Q: What stands out on this target's surface is a phenylalanine in a loop, a bulky greasy ring among mostly polar neighbours. The target is the TF-B3 domain-containing protein from Crotalaria pallida, and the binder is a 93-residue helical miniprotein. Here are the starting sequences.

Target: MAVNHATKAPRALGELIVVYDASKDHFDVDEEFLKKHHTSLGVNWNIYTSEGTRYKFYFSQGFVTITGKVLGGWKHFCEEKNINDGDKVVFQYLGFSKFNYIPAEPNQNGAKMRQNEE

Starting binder: SEELKKLLKEIIELQKEKKELIEFIRKEGKADEFMKSEGLTEEQMKKFVSDIKEFIENPPDLEEGELKLVIEFTKENIGKQRIFREKIKKERQ

Predicted complex (target, then binder):
């Protein structure tokens, strides 16, 4: 299970969380995210990674309602990052169609209990 | 690659039609009526036009399956504009 990474960066404008469904090549963008950010979202999203690689998603908004889909680039990204079906993927929104990919924290041998565990 | 060129051409033609429909609605003085009926703001309308221009000038590098999805989604989104255009044409007869 992905650890919730609280963003510490003051420039983050929001988070977009997507659950990878391997049966689809696309995903629907969360309605609440769209309500907040649609005016700054363009058709080409830039996804930055900690390794410095940049991925592109193709985004299209519905004309009639606040709906939107990422229709391109998603499956390729998930394959490249070894994202498994059902995994949560977190993107920090930086504005103007720019996102930071926040990888899940690796499961280390630090399975040592939290000292204040339950 | 020949199939990809055909799909991309189809998408570009759909995006051009979308832009032309919006321009027609504005030229007929019906933009405010259209926006009210669709729940759109002027900023959203400007954004849609800007997005169309960006797509035409800088088409995304998509695979065949992705292009088919874009075509399908775009056709769904044009339908309301086509209906509204026909409404205007009937009123002008």
């Amino acid at each position: 299970m992905a650890v919730n990474h609280a963003t510490k960066a003051p420039r983050a404008l929001g988070e977009l969380i997507v659950v990878y469904d391997a049966s689809k090549d696309h995903f629907d963008v969360d309605e609440e995210f769209l309500k907040k950010h649609h005016t700054s979202l363009g058709v080409n999203w830039n996804i930055y990674t900690s390794e410095g690689t940049r991925y592109k998603f193709y985004f299209s908004q519905g004309f009639v309602t606040i709906t939107g889909k990422v229709l391109g680039g998603w499956k390729h990204f998930c394959e490249e990052k070894n994202i498994n079906d059902g995994d949560k993927v977190v993107f920090q929104y930086l504005g103007f169609s720019k996102f930071n990919y926040i990888p899940a924290e690796p499961n280390q041998n630090g399975a040592k209990m939290r000292q204040n565990e339950e | 690659s020949e199939e990809l060129k055909k799909l991309l051409k189809e998408i570009i033609e759909l995006q051009k039609e979308k832009k032309e429909l919006i321009e027609f609605i504005r030229k007929e003085g019906k933009a405010d009526e259209f926006m009210k009926s669709e729940g759109l703001t002027e900023e959203q309308m400007k954004k849609f036009v800007s997005d169309i221009k960006e797509f035409i000038e800088n088409p995304p590098d998509l695979e065949e399956g992705e292009l088919k999805l874009v075509i399908e989604f775009t056709k769904e989104n044009i339908g309301k504009q086509r209906i509204f255009r026909e409404k205007i044409k009937k009123e002008r007869q």

How does the binder meet that ring?

A: The ring is target Phe63. In the starting model, binder residues Ile22, Leu40, Phe48 and Gln81 all pack against it. Nearby, binder Phe55, Pro60, Leu62 and Val70 cover target Tyr58, while Lys47 hydrogen-bonds to the backbone of target Leu41. All of this is computed, not measured: complexes are predicted, and binding is judged from those models.

Q: The first round combines Val70Ile and Phe73Leu, both on helix 4. Val70 packs on target Tyr58 and Leu71; Phe73 lies across Ser60, Gln61, Lys69 and Leu71. Relative to the running best, is the double variant a tighter or a looser binder?

A: Looser, by prediction, so the starting design stays the running best. The model doesn't settle on a pose, so the new contacts are unknown. Losing the aromatic ring at 73 may contribute, but the two mutations can't be separated.

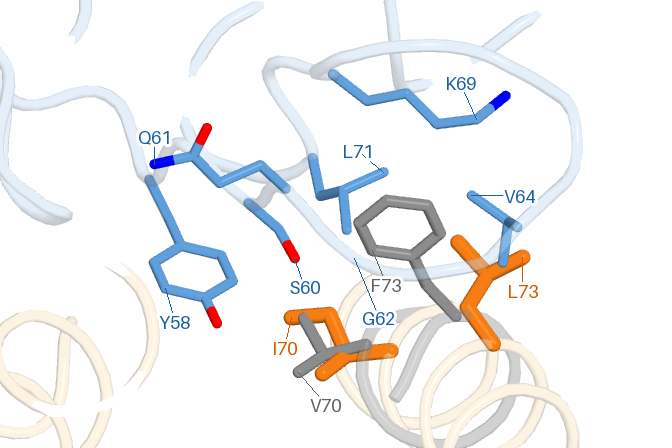
Binder mutations Val70Ile and Phe73Leu near target Tyr58, Ser60, Lys69 and Leu71, with old side chains gray, new ones orange and target residues blue. Dashes in these pictures mark polar contacts in a single prediction; a bond that most other predictions lack is treated as absent in the text.

Q: Next come Glu43Lys and Lys47Met on helix 3. Glu43 only grazes target Thr39; Lys47 packs on Thr39 and hydrogen-bonds to the backbone of Leu41. Is the pair favourable or unfavourable for binding?

A: Unfavourable, and the predicted drop is large. The running best is unchanged. There is again no reliable pose to read. Methionine can't make lysine's hydrogen bond, which is a plausible part of the loss, though Glu43Lys also reverses a charge.

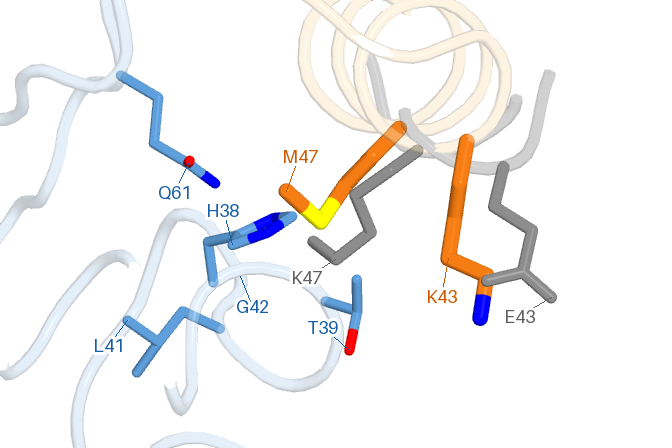
Binder mutations Glu43Lys and Lys47Met near target His38, Thr39 and Leu41.

Q: Now Lys47Arg, together with Lys80Leu on helix 4. Lys47 has the contacts just described, and Lys80 packs on target Val64. Is it true that this pair would leave binding unaffected?

A: No, binding is predicted to drop, and the running best stands. The new contacts are unresolved. Arginine keeps the positive charge, so charge alone may not be enough at 47, but Lys80Leu could equally be responsible.

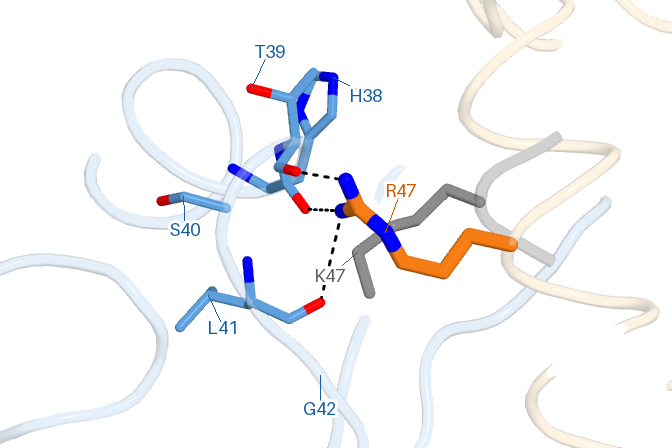
Binder mutation Lys47Arg near target Thr39, Leu41 and Gly42.

Q: This round pairs Asp51Asn on helix 3 with Val70Ser on helix 4. Asp51 packs on target Val43, and Val70 on Tyr58 and Leu71. Is the variant a stronger binder than the running best?

A: Yes, it is predicted to be stronger, and it becomes the running best. Asn51 now hydrogen-bonds to the backbone of target Leu41 and to Gln61, and packs on Gly42 and Val43. Ser70 hydrogen-bonds to Tyr58, while binder Leu40 loses its packing on Phe63. The likely reason is that small, uncharged polar groups suit these spots, though the two changes arrive together.

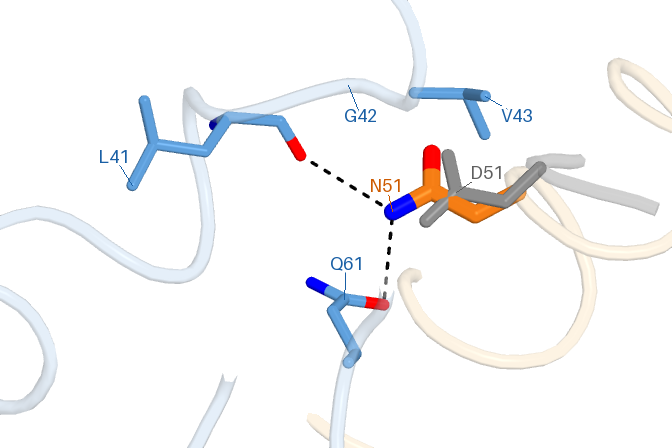
Binder mutation Asp51Asn near target Leu41, Gly42, Val43 and Gln61.

Q: Starting from that design, take Glu54Asp and Phe55Trp, neighbours on helix 3. Glu54 packs on target Val43 and Phe55 on Tyr58. Imagine a version differing only by these two. How would its affinity compare?

A: Much lower than the reference, according to the prediction, so neither is kept. No pose is trustworthy here. Tryptophan's extra bulk may not fit where phenylalanine does, or the shorter aspartate may reach less well; the round can't say which.

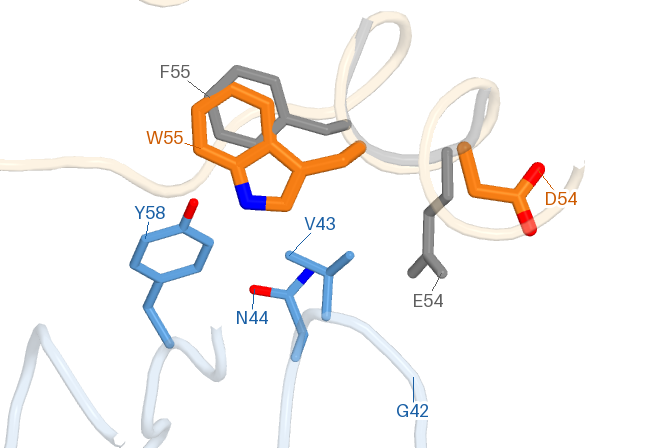
Binder mutations Glu54Asp and Phe55Trp, laid onto the earlier design's pose, near target Val43, Asn44 and Tyr58.

Q: Three mutations now: Gln44Asp, Asn51Glu and Leu69Asn. Gln44 packs on target His38, Asn51 has the contacts it gained earlier, and Leu69 packs on His26. Is the triple variant tighter or looser than the running best?

A: Looser, in the model's estimate, and the running best holds. Asp44 hardly reaches His38, and Glu51 keeps only its packing on Val43. Asn69 gains hydrogen bonds to target Asp25 and His26, yet Ser70 loses the one to Tyr58. Bringing a negative charge back at 51 may cost the hydrogen bonds there, but three changes share the result.

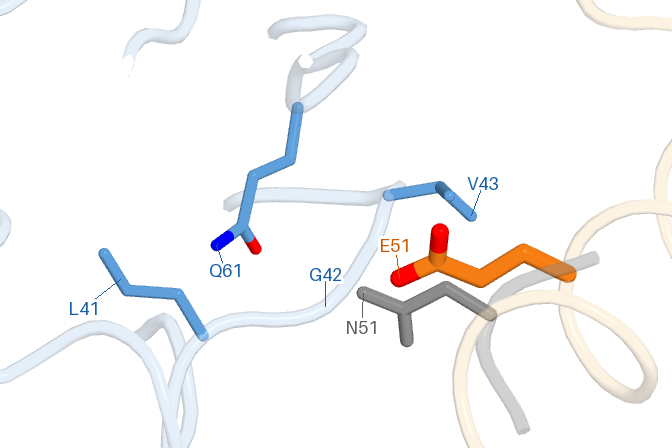
Binder mutation Asn51Glu near target Leu41, Gly42, Val43 and Gln61.

Q: Leu69Phe and Phe73Leu come next, both on helix 4. Leu69 packs on target His26; Phe73 covers Ser60, Gln61, Gly62, Lys69 and Leu71. State whether the pair is favourable or unfavourable.

A: Unfavourable, with a large predicted loss, so both are dropped. Phe69 spreads over target His26, Lys69 and Leu71, but Leu73 keeps only Lys69 and Leu71. The ring added at 69 apparently doesn't make up for the one removed at 73.

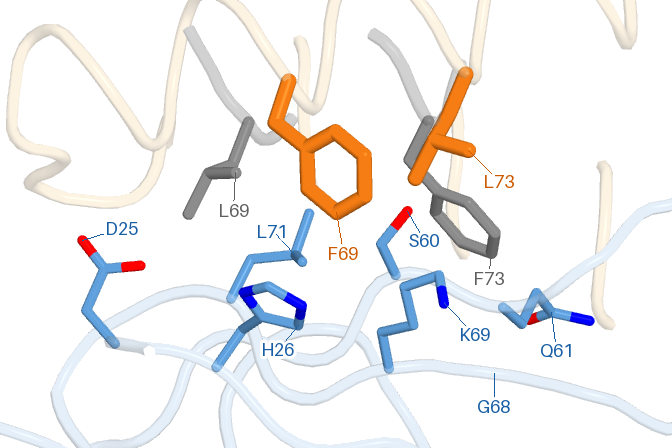
Binder mutations Leu69Phe and Phe73Leu near target His26, Ser60, Lys69 and Leu71.

Q: Back to helix 3, with Gln44Ala and Lys47Asp. Gln44 packs on target His38; Lys47 packs on Thr39 and Leu41 and hydrogen-bonds to the Leu41 backbone. Would binding be unaffected?

A: No, it is predicted to drop sharply, and the running best remains. The new contacts can't be read with confidence. Aspartate is shorter than lysine and opposite in charge, a likely problem, although Gln44Ala also removes a polar group.

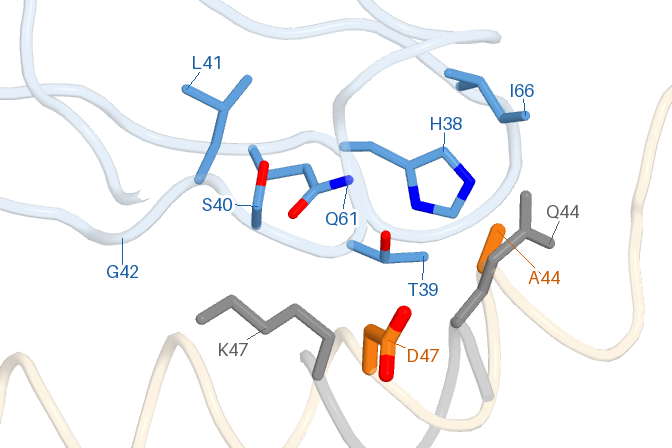
Binder mutations Gln44Ala and Lys47Asp near target His38, Thr39 and Leu41.

Q: The next trio is Glu38Tyr on helix 2, with Gly65Asn and Phe73His on helix 4. Glu38 just brushes target Val64, Gly65 has no steady contact, and Phe73 has the broad packing described before. Is this a stronger binder than the running best?

A: Yes, stronger by prediction, and all three are carried forward. Tyr38 packs on Val64, and Asn65 comes close to target Asp25. His73 gives up Gln61 and Gly62 but keeps Ser60, Lys69 and Leu71, adding a hydrogen bond to Ser60. Histidine is both aromatic and polar, which may suit this mixed patch, but the credit belongs to the trio.

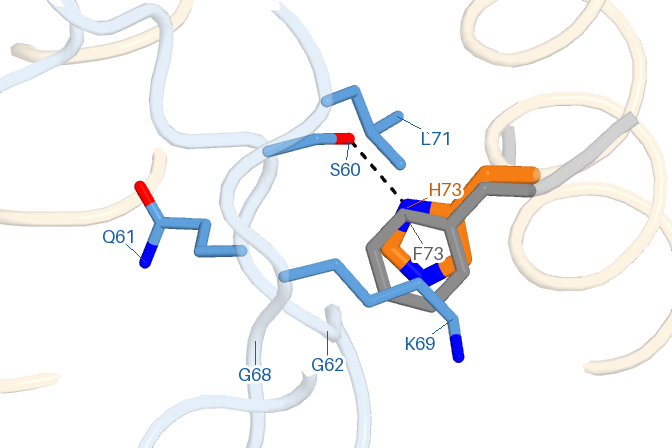
Binder mutation Phe73His near target Ser60, Gln61, Lys69 and Leu71.

Q: Now two positions without steady target contacts: Leu8Glu on helix 1 and Glu63Lys in a loop. How would the affinity of a version with only these changes compare?

A: Higher than the reference, the prediction says, so this version becomes the running best. The contacts don't explain why: Glu8 touches nothing on the target, Lys63 only skims His76, and Tyr38 and Lys80 both lose their packing on Val64.

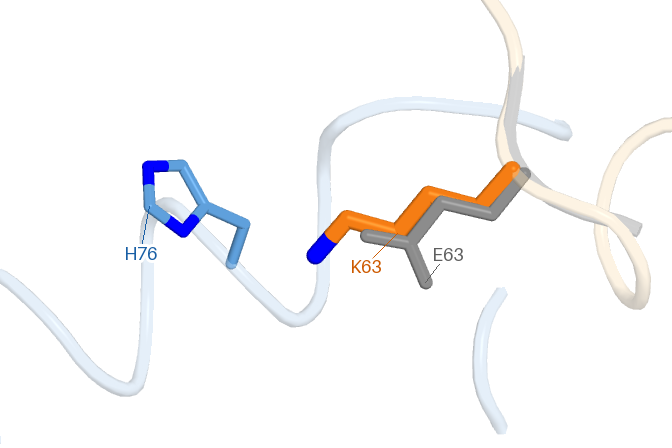
Binder mutation Glu63Lys near target His76.

Q: Asp32Glu on helix 2 and Asp61Glu in a loop follow. Neither aspartate touches the target steadily. Is the variant tighter or looser?

A: Neither; predicted affinity matches the running best, which stays in place. Both glutamates also lack steady contacts. The charge is preserved away from the interface, so little change is unsurprising.

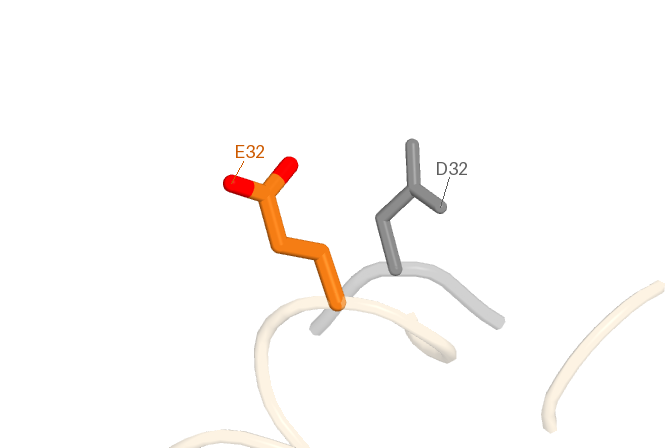
Binder mutation Asp32Glu, with no target residue close enough to be drawn.

Q: Asp61Glu returns, now with Asn77Met and Gln81Leu on helix 4. Asn77 packs on target Gly62 and Phe63, and Gln81 on Phe63. Favourable or unfavourable?

A: Neither; the predicted effect is neutral, and the running best is kept. Met77 and Leu81 both pack on Phe63, though Met77 leaves Gly62 and Tyr38 loses Phe63. Greasy side chains can apparently replace polar ones beside this ring without a net gain.

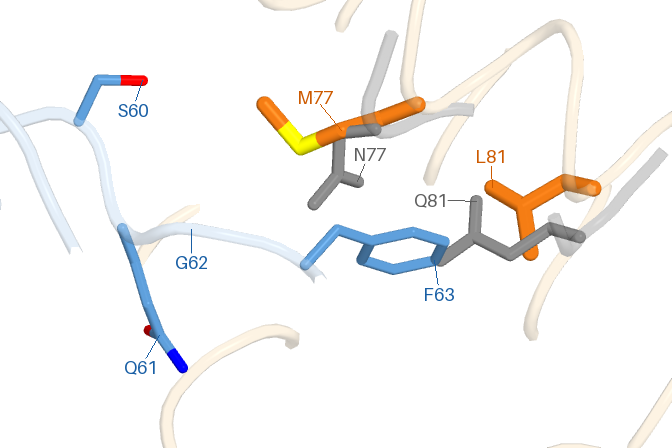
Binder mutations Asn77Met and Gln81Leu near target Gly62 and Phe63.

Q: Asn77Met appears again, this time with Ser37Lys on helix 2. Ser37 has no steady target contact, and Asn77 still packs on Gly62 and Phe63. Is it true that binding would be unaffected?

A: No, it is predicted to drop, so neither is adopted. Met77 keeps both contacts, Lys37 makes none, and Lys80 even gains packing on Val64. The contacts don't account for the loss.

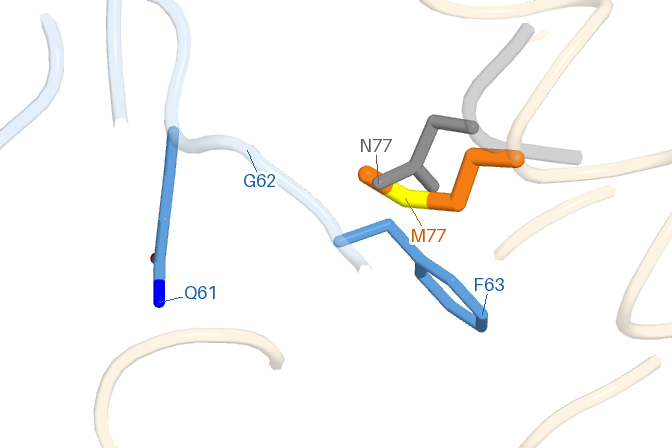
Binder mutation Asn77Met near target Gly62 and Phe63.

Q: Phe48His on helix 3 now joins His73Phe on helix 4. Phe48 packs on target Gln61 and hydrogen-bonds to it through its own backbone. His73 hydrogen-bonds to Ser60 and packs on Ser60, Lys69 and Leu71. Is the variant stronger than the running best?

A: No, it is predicted to be weaker, and the running best survives. His48 packs on Gln61 and Phe63 and bonds to the Phe63 backbone. Phe73 regains Gln61 but loses the hydrogen bond to Ser60, and Glu54 loses contacts with Gly42 and Asn44. Losing polarity at 73 may matter, though Phe48His is a second suspect.

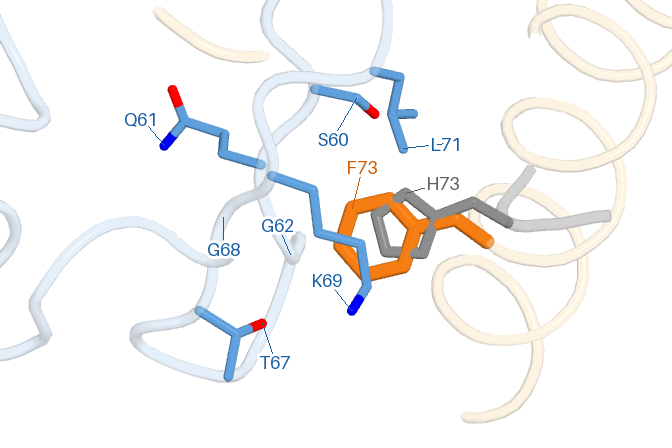
Binder mutation His73Phe near target Ser60, Gln61, Lys69 and Leu71.

Q: Consider Glu43Lys again, with Glu66Leu on helix 4. Glu43 packs on target Thr39; Glu66 packs on Gly72 and hydrogen-bonds to the backbone of Gly73. How would this version's affinity compare?

A: Lower than the reference, as predicted, so the running best stays. Lys43 still packs on Thr39, but Leu66 shifts to Asp25 and Leu71. Leucine can't replace glutamate's hydrogen bond, a probable cost, and Lys47 loses its bond to the Leu41 backbone too.

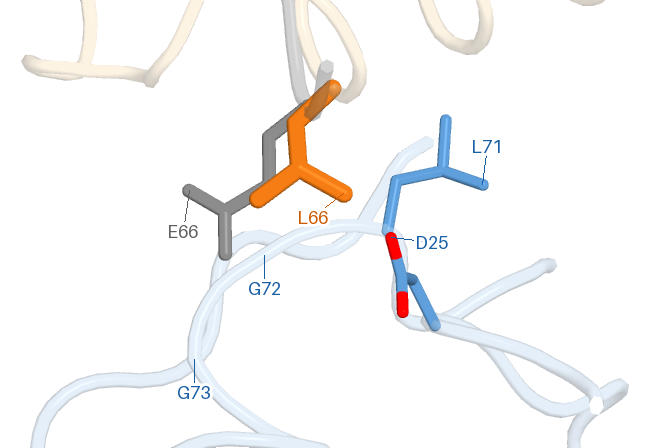
Binder mutation Glu66Leu near target Asp25, Leu71, Gly72 and Gly73.

Q: And Asn77Ala with Gln81Tyr on helix 4? Asn77 packs on target Gly62 and Phe63, Gln81 on Phe63. Tighter or looser?

A: Neither; predicted affinity is about equal, and the running best is retained. Ala77 and Tyr81 both still pack on Phe63, which may be why little changes, even though Lys47 and Glu54 lose hydrogen bonds elsewhere.

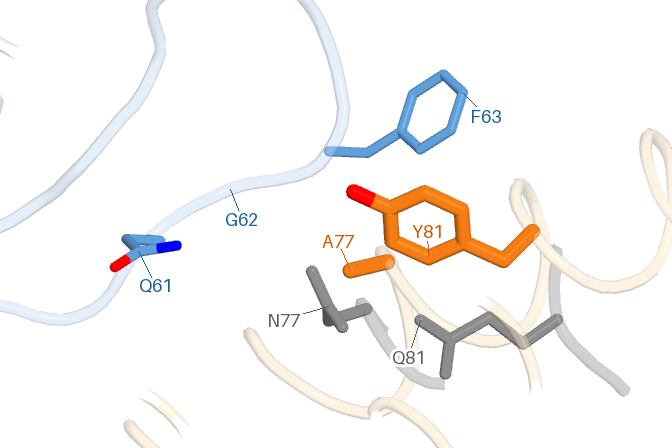
Binder mutations Asn77Ala and Gln81Tyr near target Gly62 and Phe63.

Q: Which design is best overall?

A: The one from the Leu8Glu and Glu63Lys round. It also carries Asp51Asn, Val70Ser, Glu38Tyr, Gly65Asn and Phe73His, and it is predicted to bind far better than the start.

Final binder: SEELKKLEKEIIELQKEKKELIEFIRKEGKADEFMKSYGLTEEQMKKFVSNIKEFIENPPDLKENELKLSIEHTKENIGKQRIFREKIKKERQ

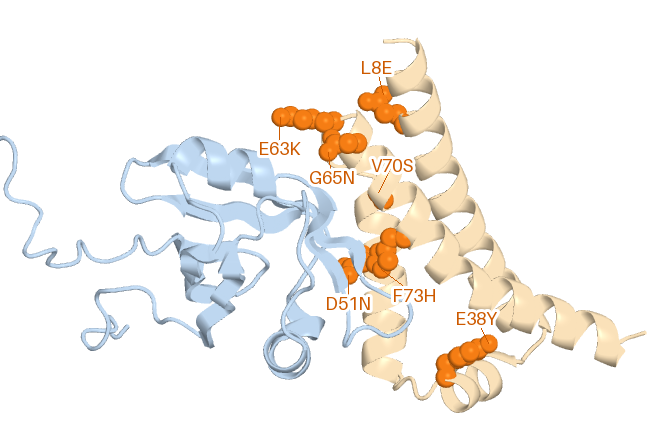
The whole final complex, target pale blue and binder pale orange, with side chains that differ from the start shown as orange spheres.

Q: So what does this target want from a binder?

A: The predictions favor a greasy cover over target Phe63 and Tyr58, edged with well-placed polar groups. Phe34, Tyr38 and Gln81 pack on Phe63, and Phe55 on Tyr58. Positions 77 and 81 tolerate varied side chains, although Asn77Met fares worse alongside Ser37Lys.

Around that cover, keep Lys47 for the Leu41 backbone: methionine, arginine and aspartate all appear in losing pairs. Asparagine at 51 and serine at 70 look suitable, as does histidine at 73, where leucine loses twice and a return to phenylalanine loses once. Glu54 and Glu66 are best left alone, since each bonds to target backbone.

Avoid an acid at 51, leucine at 73 or 66, and tryptophan at 55. Hold these lessons loosely, because every round changes at least two residues and no mutation is tested alone.